Student: The target is an NmrA-like domain-containing protein from leotiomyceta.

Target sequence: MAIVAIAGGTGGVGKTIVEHLQHHGAHKLFILGRKAPAESTPESPTFLVVDYSNVEALTILLEDHKIDTVVSAINLETDSGGQSQLSLIAAADKSQTTRRLIPSEFVTPIDEDDPSSGPGIGGWIPNARALKQTSLEYIRISIGFFSDYWGMPHIKSNLKTFQWLLDMEKGIAVIPGSGNEKFTVTYSEDLARFIVRLIDTDEKWPQRGFLSGSDISVNELIEIAKRIRGSKMEILYDPVDKLEQGDATLLWHPEEVTEDEFKPLLAGLCRMIITGACILPDDDRRLDKRFPDVPLTSVEEIIAKAWGGKSFSV

Starting minibinder: MVEQAVKVFFKLKRHVPDIFFIFLLALIEFFGSYKRKHAGTEESVSDEEFVKMYKEAQKEYEAQ

Predicted complex (target, then binder):
Amino acid sequence: MAIVAIAGGTGGVGKTIVEHLQHHGAHKLFILGRKAPAESTPESPTFLVVDYSNVEALTILLEDHKIDTVVSAINLETDSGGQSQLSLIAAADKSQTTRRLIPSEFVTPIDEDDPSSGPGIGGWIPNARALKQTSLEYIRISIGFFSDYWGMPHIKSNLKTFQWLLDMEKGIAVIPGSGNEKFTVTYSEDLARFIVRLIDTDEKWPQRGFLSGSDISVNELIEIAKRIRGSKMEILYDPVDKLEQGDATLLWHPEEVTEDEFKPLLAGLCRMIITGACILPDDDRRLDKRFPDVPLTSVEEIIAKAWGGKSFSV
Amino acid sequence: MVEQAVKVFFKLKRHVPDIFFIFLLALIEFFGSYKRKHAGTEESVSDEEFVKMYKEAQKEYEAQ
Repeated sequence: MAIVAIAGGTGGVGKTIVEHLQHHGAHKLFILGRKAPAESTPESPTFLVVDYSNVEALTILLEDHKIDTVVSAINLETDSGGQSQLSLIAAADKSQTTRRLIPSEFVTPIDEDDPSSGPGIGGWIPNARALKQTSLEYIRISIGFFSDYWGMPHIKSNLKTFQWLLDMEKGIAVIPGSGNEKFTVTYSEDLARFIVRLIDTDEKWPQRGFLSGSDISVNELIEIAKRIRGSKMEILYDPVDKLEQGDATLLWHPEEVTEDEFKPLLAGLCRMIITGACILPDDDRRLDKRFPDVPLTSVEEIIAKAWGGKSFSV
Repeated sequence: MVEQAVKVFFKLKRHVPDIFFIFLLALIEFFGSYKRKHAGTEESVSDEEFVKMYKEAQKEYEAQ
């Protein structure tokens, strides 16, 4: 039995982790946050109010509750989030009871010694460097892109809507460039399952871990979609030169932005796919090789579960 | 163009917080492409100017 503190446990990824740890039932849970939620239930994990600017108080809080393991889902794109996790790492390292930490990454791999491997801004590189200087047992987990989006709303997910490349309901797909570059996609529920498995093991954690539900190209994703839909699909093409101009074909955009506002960011995302650099390395850092007892959900399984057997009339 | 893309990026945080890192990488890729296209022109934007735009937009986002 571990005593686990989850920071950022109210966001989509953090909530998913909390739900899986609660369902597992073998560990004691605390949620860390700056502001207690307005509502809680007797079944909710105990919430601990924290001030990330006070490392000494945070260290004492971890010790008083005998926190063994810290899991962070703090957003690192702002200076505030980056500093909050730096403080959490420092407090966990000083804590007499805390031995393990999973930092907030859950993204594509970042090499802290190669500035070009990540965005160059935000908290990821400073946090990775700080973590290397601790005595903590830690694992930095990469998952590529979330596959949830192609099953939503008909598959379980705590993530907010994001629809790109494929619309199963309307039978429309968009191919960026050749569509042949592979990228890694992973179901958010599987990330949580592997985090539970990591907390359960007494074995020493590897310092980096990869999860891949599927290594897939857009062309392969479309072939899966055609098989499950049982019909032809409308195929649209975004050639490289269109994407380089900051333009992309939209299947969807959030209400908060206009189409013209969203296109440049979607074009950038599609250009990342075209580089071929969004596939996780296929080596011994893949966690399914270490924990073969934990299943990974393929993108085909997600699409089949969400859309299999449905009628798609005109 | 670059400044507007940075502002849109922070608007998206409220809607798609779980993939904000991915959109940050997308913003960086967009900026890289912009730099190559406009190198040596009046429309060029330096790395330092981009970082400044990002920090200013971040301050506005955090103030809300």

Tutor: Every structure and change in binding here is a prediction, not a measurement.

Student: In the binder's second helix, Phe21 rests against target Val107, Ile110, Pro119 and Trp124. Is Phe21Pro a favourable first step?

Tutor: It is predicted to be neutral, so the starting design remains the template on which edits are made. Proline keeps target Val107 and Trp124 but loses the others. New contacts from binder Ile22, Leu24 and Phe50 may compensate.

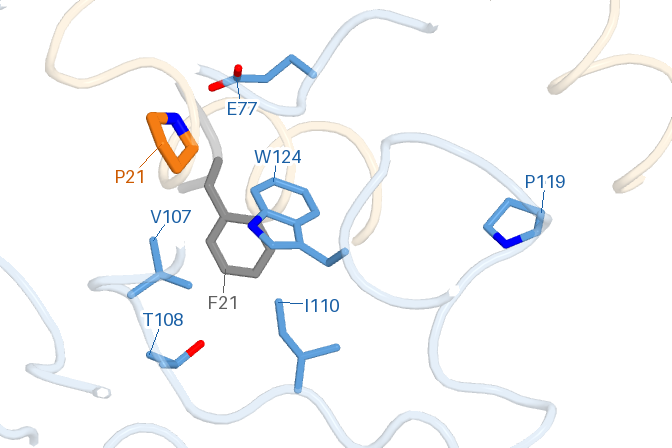
Phe21Pro near target Val107, Ile110, Pro119 and Trp124, with the old side chain gray, the new one orange and target residues blue. Only one of the repeated predictions is pictured each time, with dashes for its possible hydrogen bonds; the description keeps to bonds found in a majority of the models.

Student: Binder Asp18, early in that helix, hydrogen-bonds to the backbone of target Gly12 and Val13 and touches Leu159. How would you categorise Asp18Leu?

Tutor: Affinity-reducing, in the prediction. Leucine only leans on target Val13. Its side chain cannot accept hydrogen bonds, which probably explains the loss.

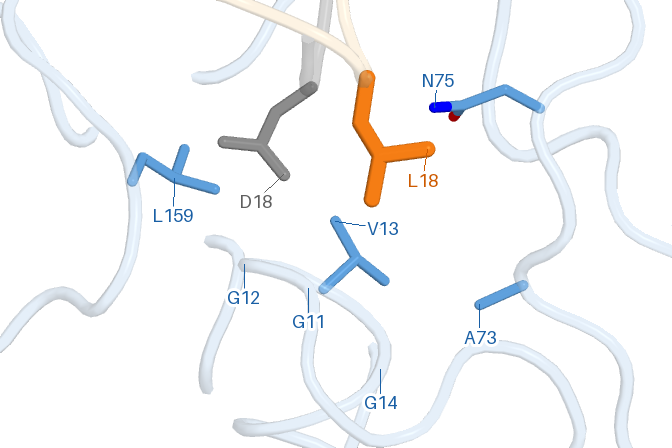
Asp18Leu beside target Gly12, Val13 and Leu159.

Student: Phe50, in the binder's third helix, lies against target Ile121. Suppose someone swaps in Phe50Leu. Would that be an upgrade?

Tutor: No, a predicted downgrade. Leucine just grazes target Pro119, and binder Phe21 and Leu25 lose touch with that proline. The smaller side chain seems unable to cover this hydrophobic loop.

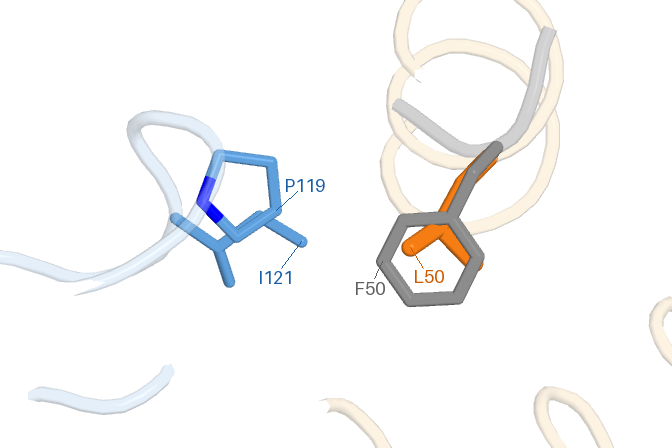
Phe50Leu with target Pro119 and Ile121.

Student: His15, in the binder's first helix, touches target Trp252, Pro254 and Glu256, hydrogen-bonding to Glu256 and the Thr161 backbone. Verdict on His15Thr?

Tutor: Neutral, as modelled, and the template stays. Threonine still meets target Pro254 and Glu256 but makes neither hydrogen bond, suggesting those bonds add little.

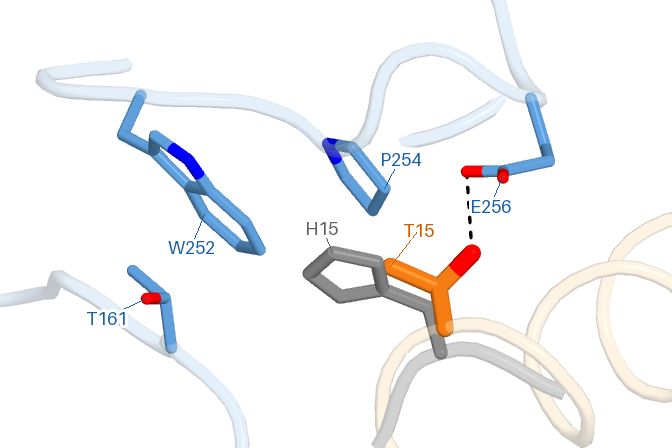
His15Thr among target Thr161, Trp252, Pro254 and Glu256.

Student: Binder Val8, also in the first helix, nestles among target Val257, Glu261 and Leu265. Does Val8Glu weaken the interaction?

Tutor: Yes, it is predicted to weaken it greatly. No reliable bound arrangement emerges, so the new contacts are unknown. A negative charge would plausibly be unwelcome between hydrophobic residues and next to target Glu261.

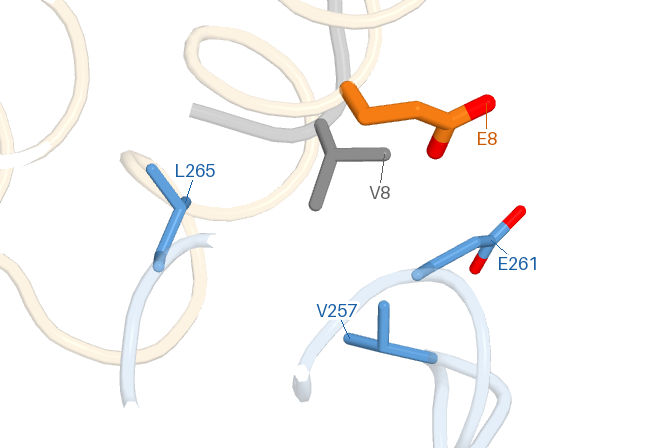
Val8Glu with target Val257, Glu261 and Leu265.

Student: Gln58, in the binder's third helix, touches target Thr78 and hydrogen-bonds to both the side chain and backbone of Asp79. Is Gln58Tyr an upgrade?

Tutor: No, a computed downgrade. Tyrosine contacts target Thr78 and Ser80 and bonds to the Ser80 backbone. That apparently cannot replace the bonds to Asp79, which suit glutamine's flexible, amide-tipped side chain.

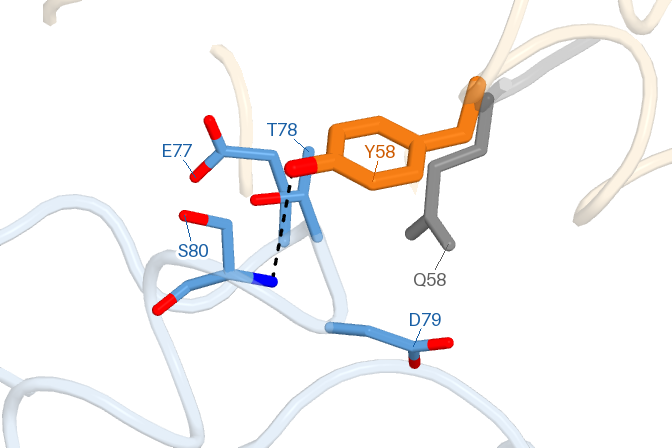
Gln58Tyr alongside target Thr78, Asp79 and Ser80.

Student: A turn further along, binder Glu62 only brushes target Thr78, Asp79 and Ser80. Could you say whether Glu62Tyr is favourable?

Tutor: It is predicted to be unfavourable. Tyrosine does settle against target Thr78, so the contacts do not explain the decline.

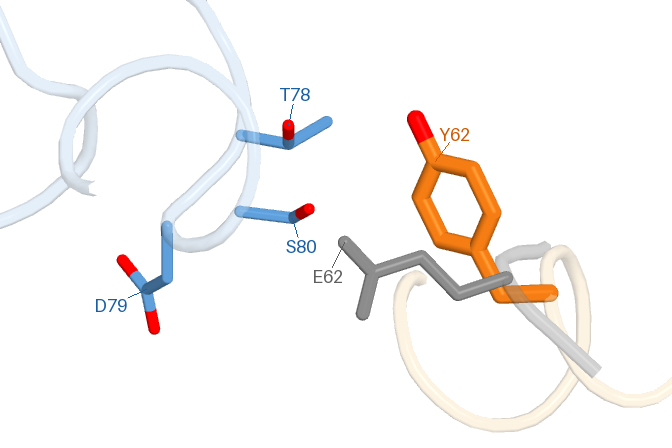
Glu62Tyr near target Thr78, Asp79 and Ser80.

Student: Back to binder Asp18, with its bonds to the target backbone at Gly12 and Val13. Which category fits Asp18Thr?

Tutor: Affinity-reducing, as computed. Threonine makes only glancing contact with target Gly12, Tyr149 and Leu159, and the backbone bonds disappear. Since leucine also loses them, the site probably needs the carboxylate's charge and reach, beyond mere polarity.

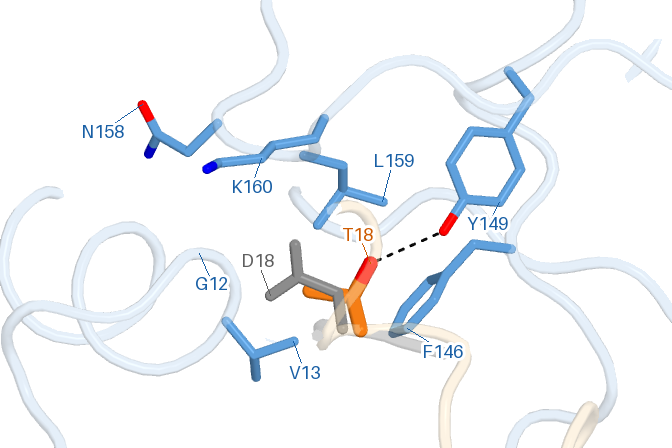
Asp18Thr with target Gly12, Val13, Tyr149 and Leu159.

Student: Lys37, in the binder's second helix, has no lasting contact with the target. Suppose the edit is Lys37Leu. Would binding improve?

Tutor: Yes, a predicted upgrade, and this design becomes the template. Leucine lies against target Gln245. Nearby, binder Phe30 gains target Gly246, while binder Ser33 trades its hydrogen bond to target Glu244 for close packing. A nonpolar, helix-friendly residue may seat this stretch more snugly.

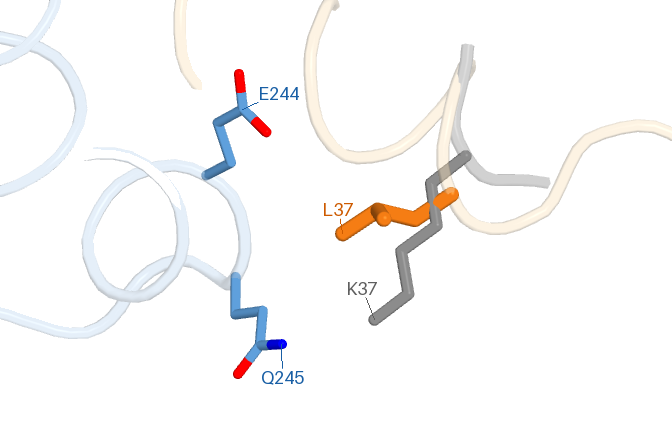
Lys37Leu beside target Glu244 and Gln245.

Student: With Leu37 in the template, binder Phe21 still touches target Val107, Ile110, Pro119 and Trp124. Verdict on Phe21Pro at this step?

Tutor: Beneficial in the prediction, so the template now carries Pro21 too. Proline again keeps target Val107 and Trp124. The binder's first helix changes contacts, with Phe9 reaching target Glu77 and Lys11 bonding to the target Glu256 backbone, although its hold on target Leu265 loosens. The same edit is neutral on the starting design, so its value appears to depend on the background, in a way proline's own contacts do not explain.

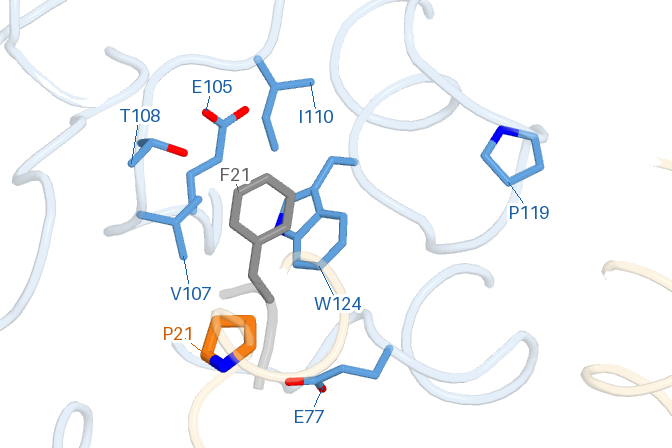
Phe21Pro among target Glu77, Val107, Ile110, Pro119 and Trp124.

Student: In this template, binder His15 touches just target Glu256. Does His15Ile weaken the interaction?

Tutor: No, the modelled interaction is essentially unaffected, and histidine stays. Isoleucine meets target Pro254 and Glu256. Binder Asp18 gains a bond to the target Lys160 backbone, while binder Lys11 loses its salt bridge to target Glu261, so the changes may cancel.

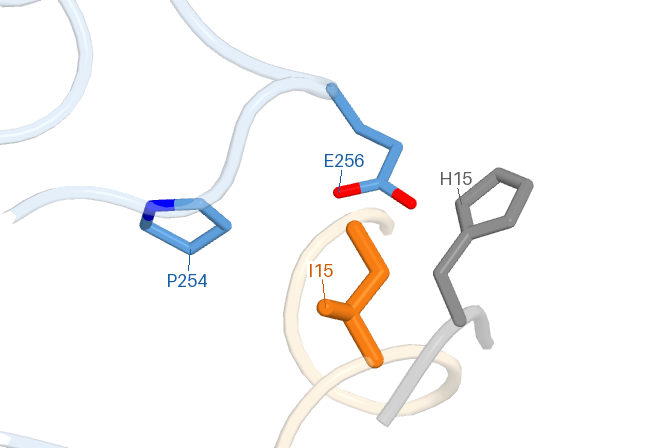
His15Ile near target Pro254 and Glu256, with the old binder overlaid on the new pose.

Student: Binder Val8 now contacts only target Glu261. Is Val8Thr an upgrade?

Tutor: No, more of a predicted sidegrade, and it is not carried forward. Threonine touches target Val257, Glu261 and Leu265. Being uncharged and shaped like valine, it probably fits where glutamate does not.

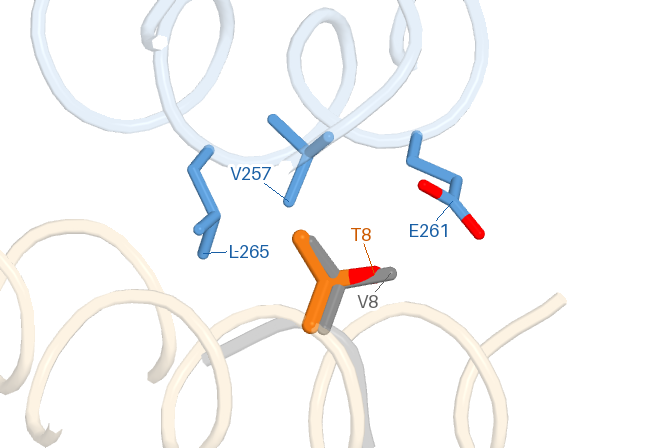
Val8Thr with target Val257, Glu261 and Leu265.

Student: Phe20, in the binder's second helix, currently lies against target Tyr149 and Phe162. Is Phe20Ala a favourable change?

Tutor: Yes, it is predicted to be favourable, and it joins the template. Alanine touches target Glu77 instead. Binder Asp18 picks up target Leu159 and a bond to the Lys160 backbone, and binder Val8 regains target Leu265. Removing the bulky ring may let neighbouring residues settle better.

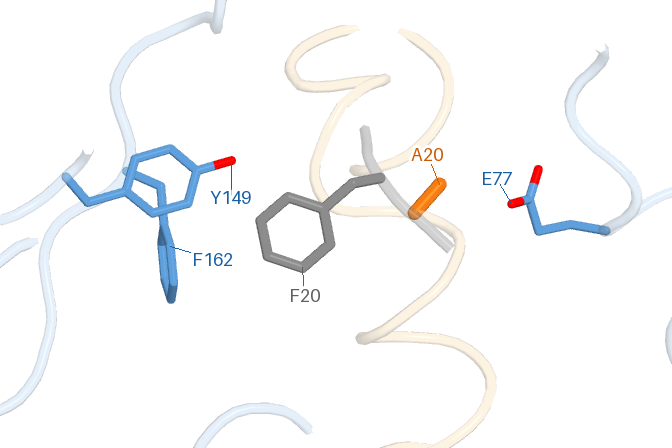
Phe20Ala with target Glu77, Tyr149 and Phe162.

Student: Binder Asp18 now bonds to the backbone of target Gly12 and Lys160 and touches Leu159. How would you categorise Asp18Leu here?

Tutor: Strongly affinity-reducing, by prediction. Leucine fits against target Gly11, Gly12, Leu159 and Lys160, but without the hydrogen bonds. Filling the space appears to be no substitute for satisfying the target's polar backbone.

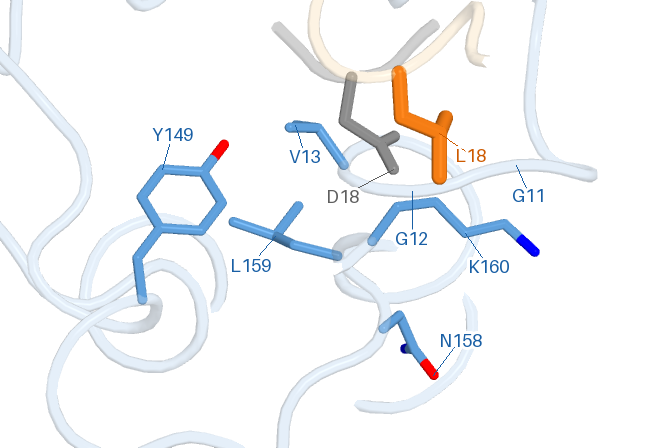
Asp18Leu among target Gly11, Gly12, Leu159 and Lys160.

Student: Glu29, in the binder's second helix, touches target Gly268 and Met272 and forms a salt bridge with Arg271. Suppose someone swaps in Glu29Leu. Would that be an upgrade?

Tutor: No, a large predicted downgrade. Leucine scarcely reaches target Met272, and binder Val8 and Lys11 lose target Val257. The likeliest cause is the missing charge pair with Arg271.

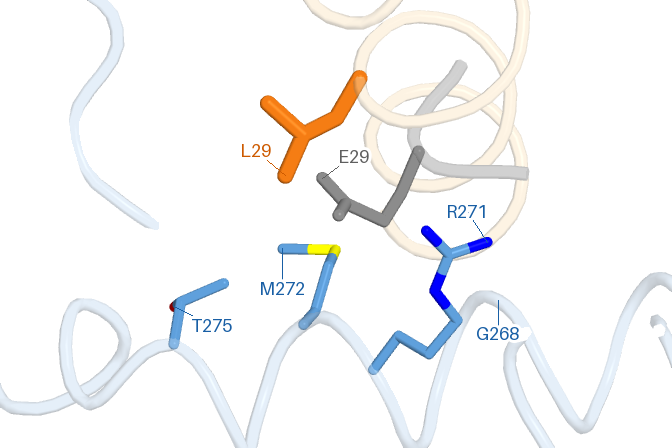
Glu29Leu beside target Gly268, Arg271 and Met272.

Student: Which design ranks highest overall?

Tutor: The one combining Lys37Leu, Phe21Pro and Phe20Ala. It is predicted to bind far better than the starting design, and its interface is modelled with confidence.

Its sequence: MVEQAVKVFFKLKRHVPDIAPIFLLALIEFFGSYKRLHAGTEESVSDEEFVKMYKEAQKEYEAQ

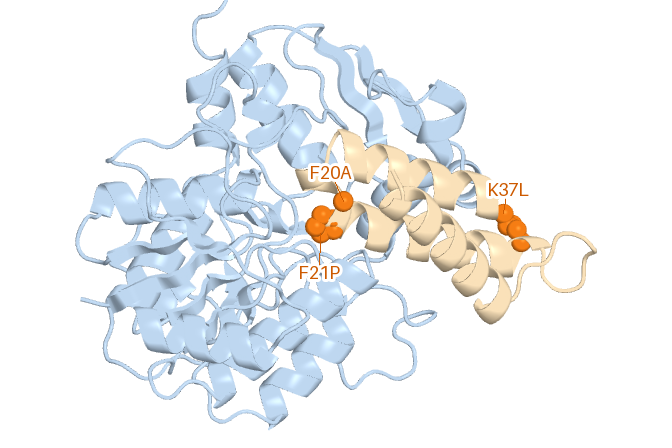
The whole final complex, with the target pale blue, the binder pale orange and side chains that differ from the start as orange spheres.

Student: What does this target want from a binder?

Tutor: The predictions favour specific polar anchors around a hydrophobic centre. The binder does best with aspartate at 18 for the target backbone at Gly12 and Lys160, glutamate at 29 for target Arg271, and glutamine at 58 for target Asp79. In the centre, binder Ile22 and Phe23 meet target Phe145, Phe162 and Leu269, though no step tests them.

They also favour a large aromatic at binder position 50 against target Ile121, a small uncharged side chain at 8, and leucine at 37 against target Gln245. Compact residues suit binder positions 21 and 20, with proline helping once Leu37 is present and alanine adding to that pair. Position 15 tolerates threonine or isoleucine.

The predictions argue against replacing the acidic anchors with leucine, putting threonine at 18 or glutamate at 8, shrinking 50 to leucine, or placing tyrosine at 58 or 62.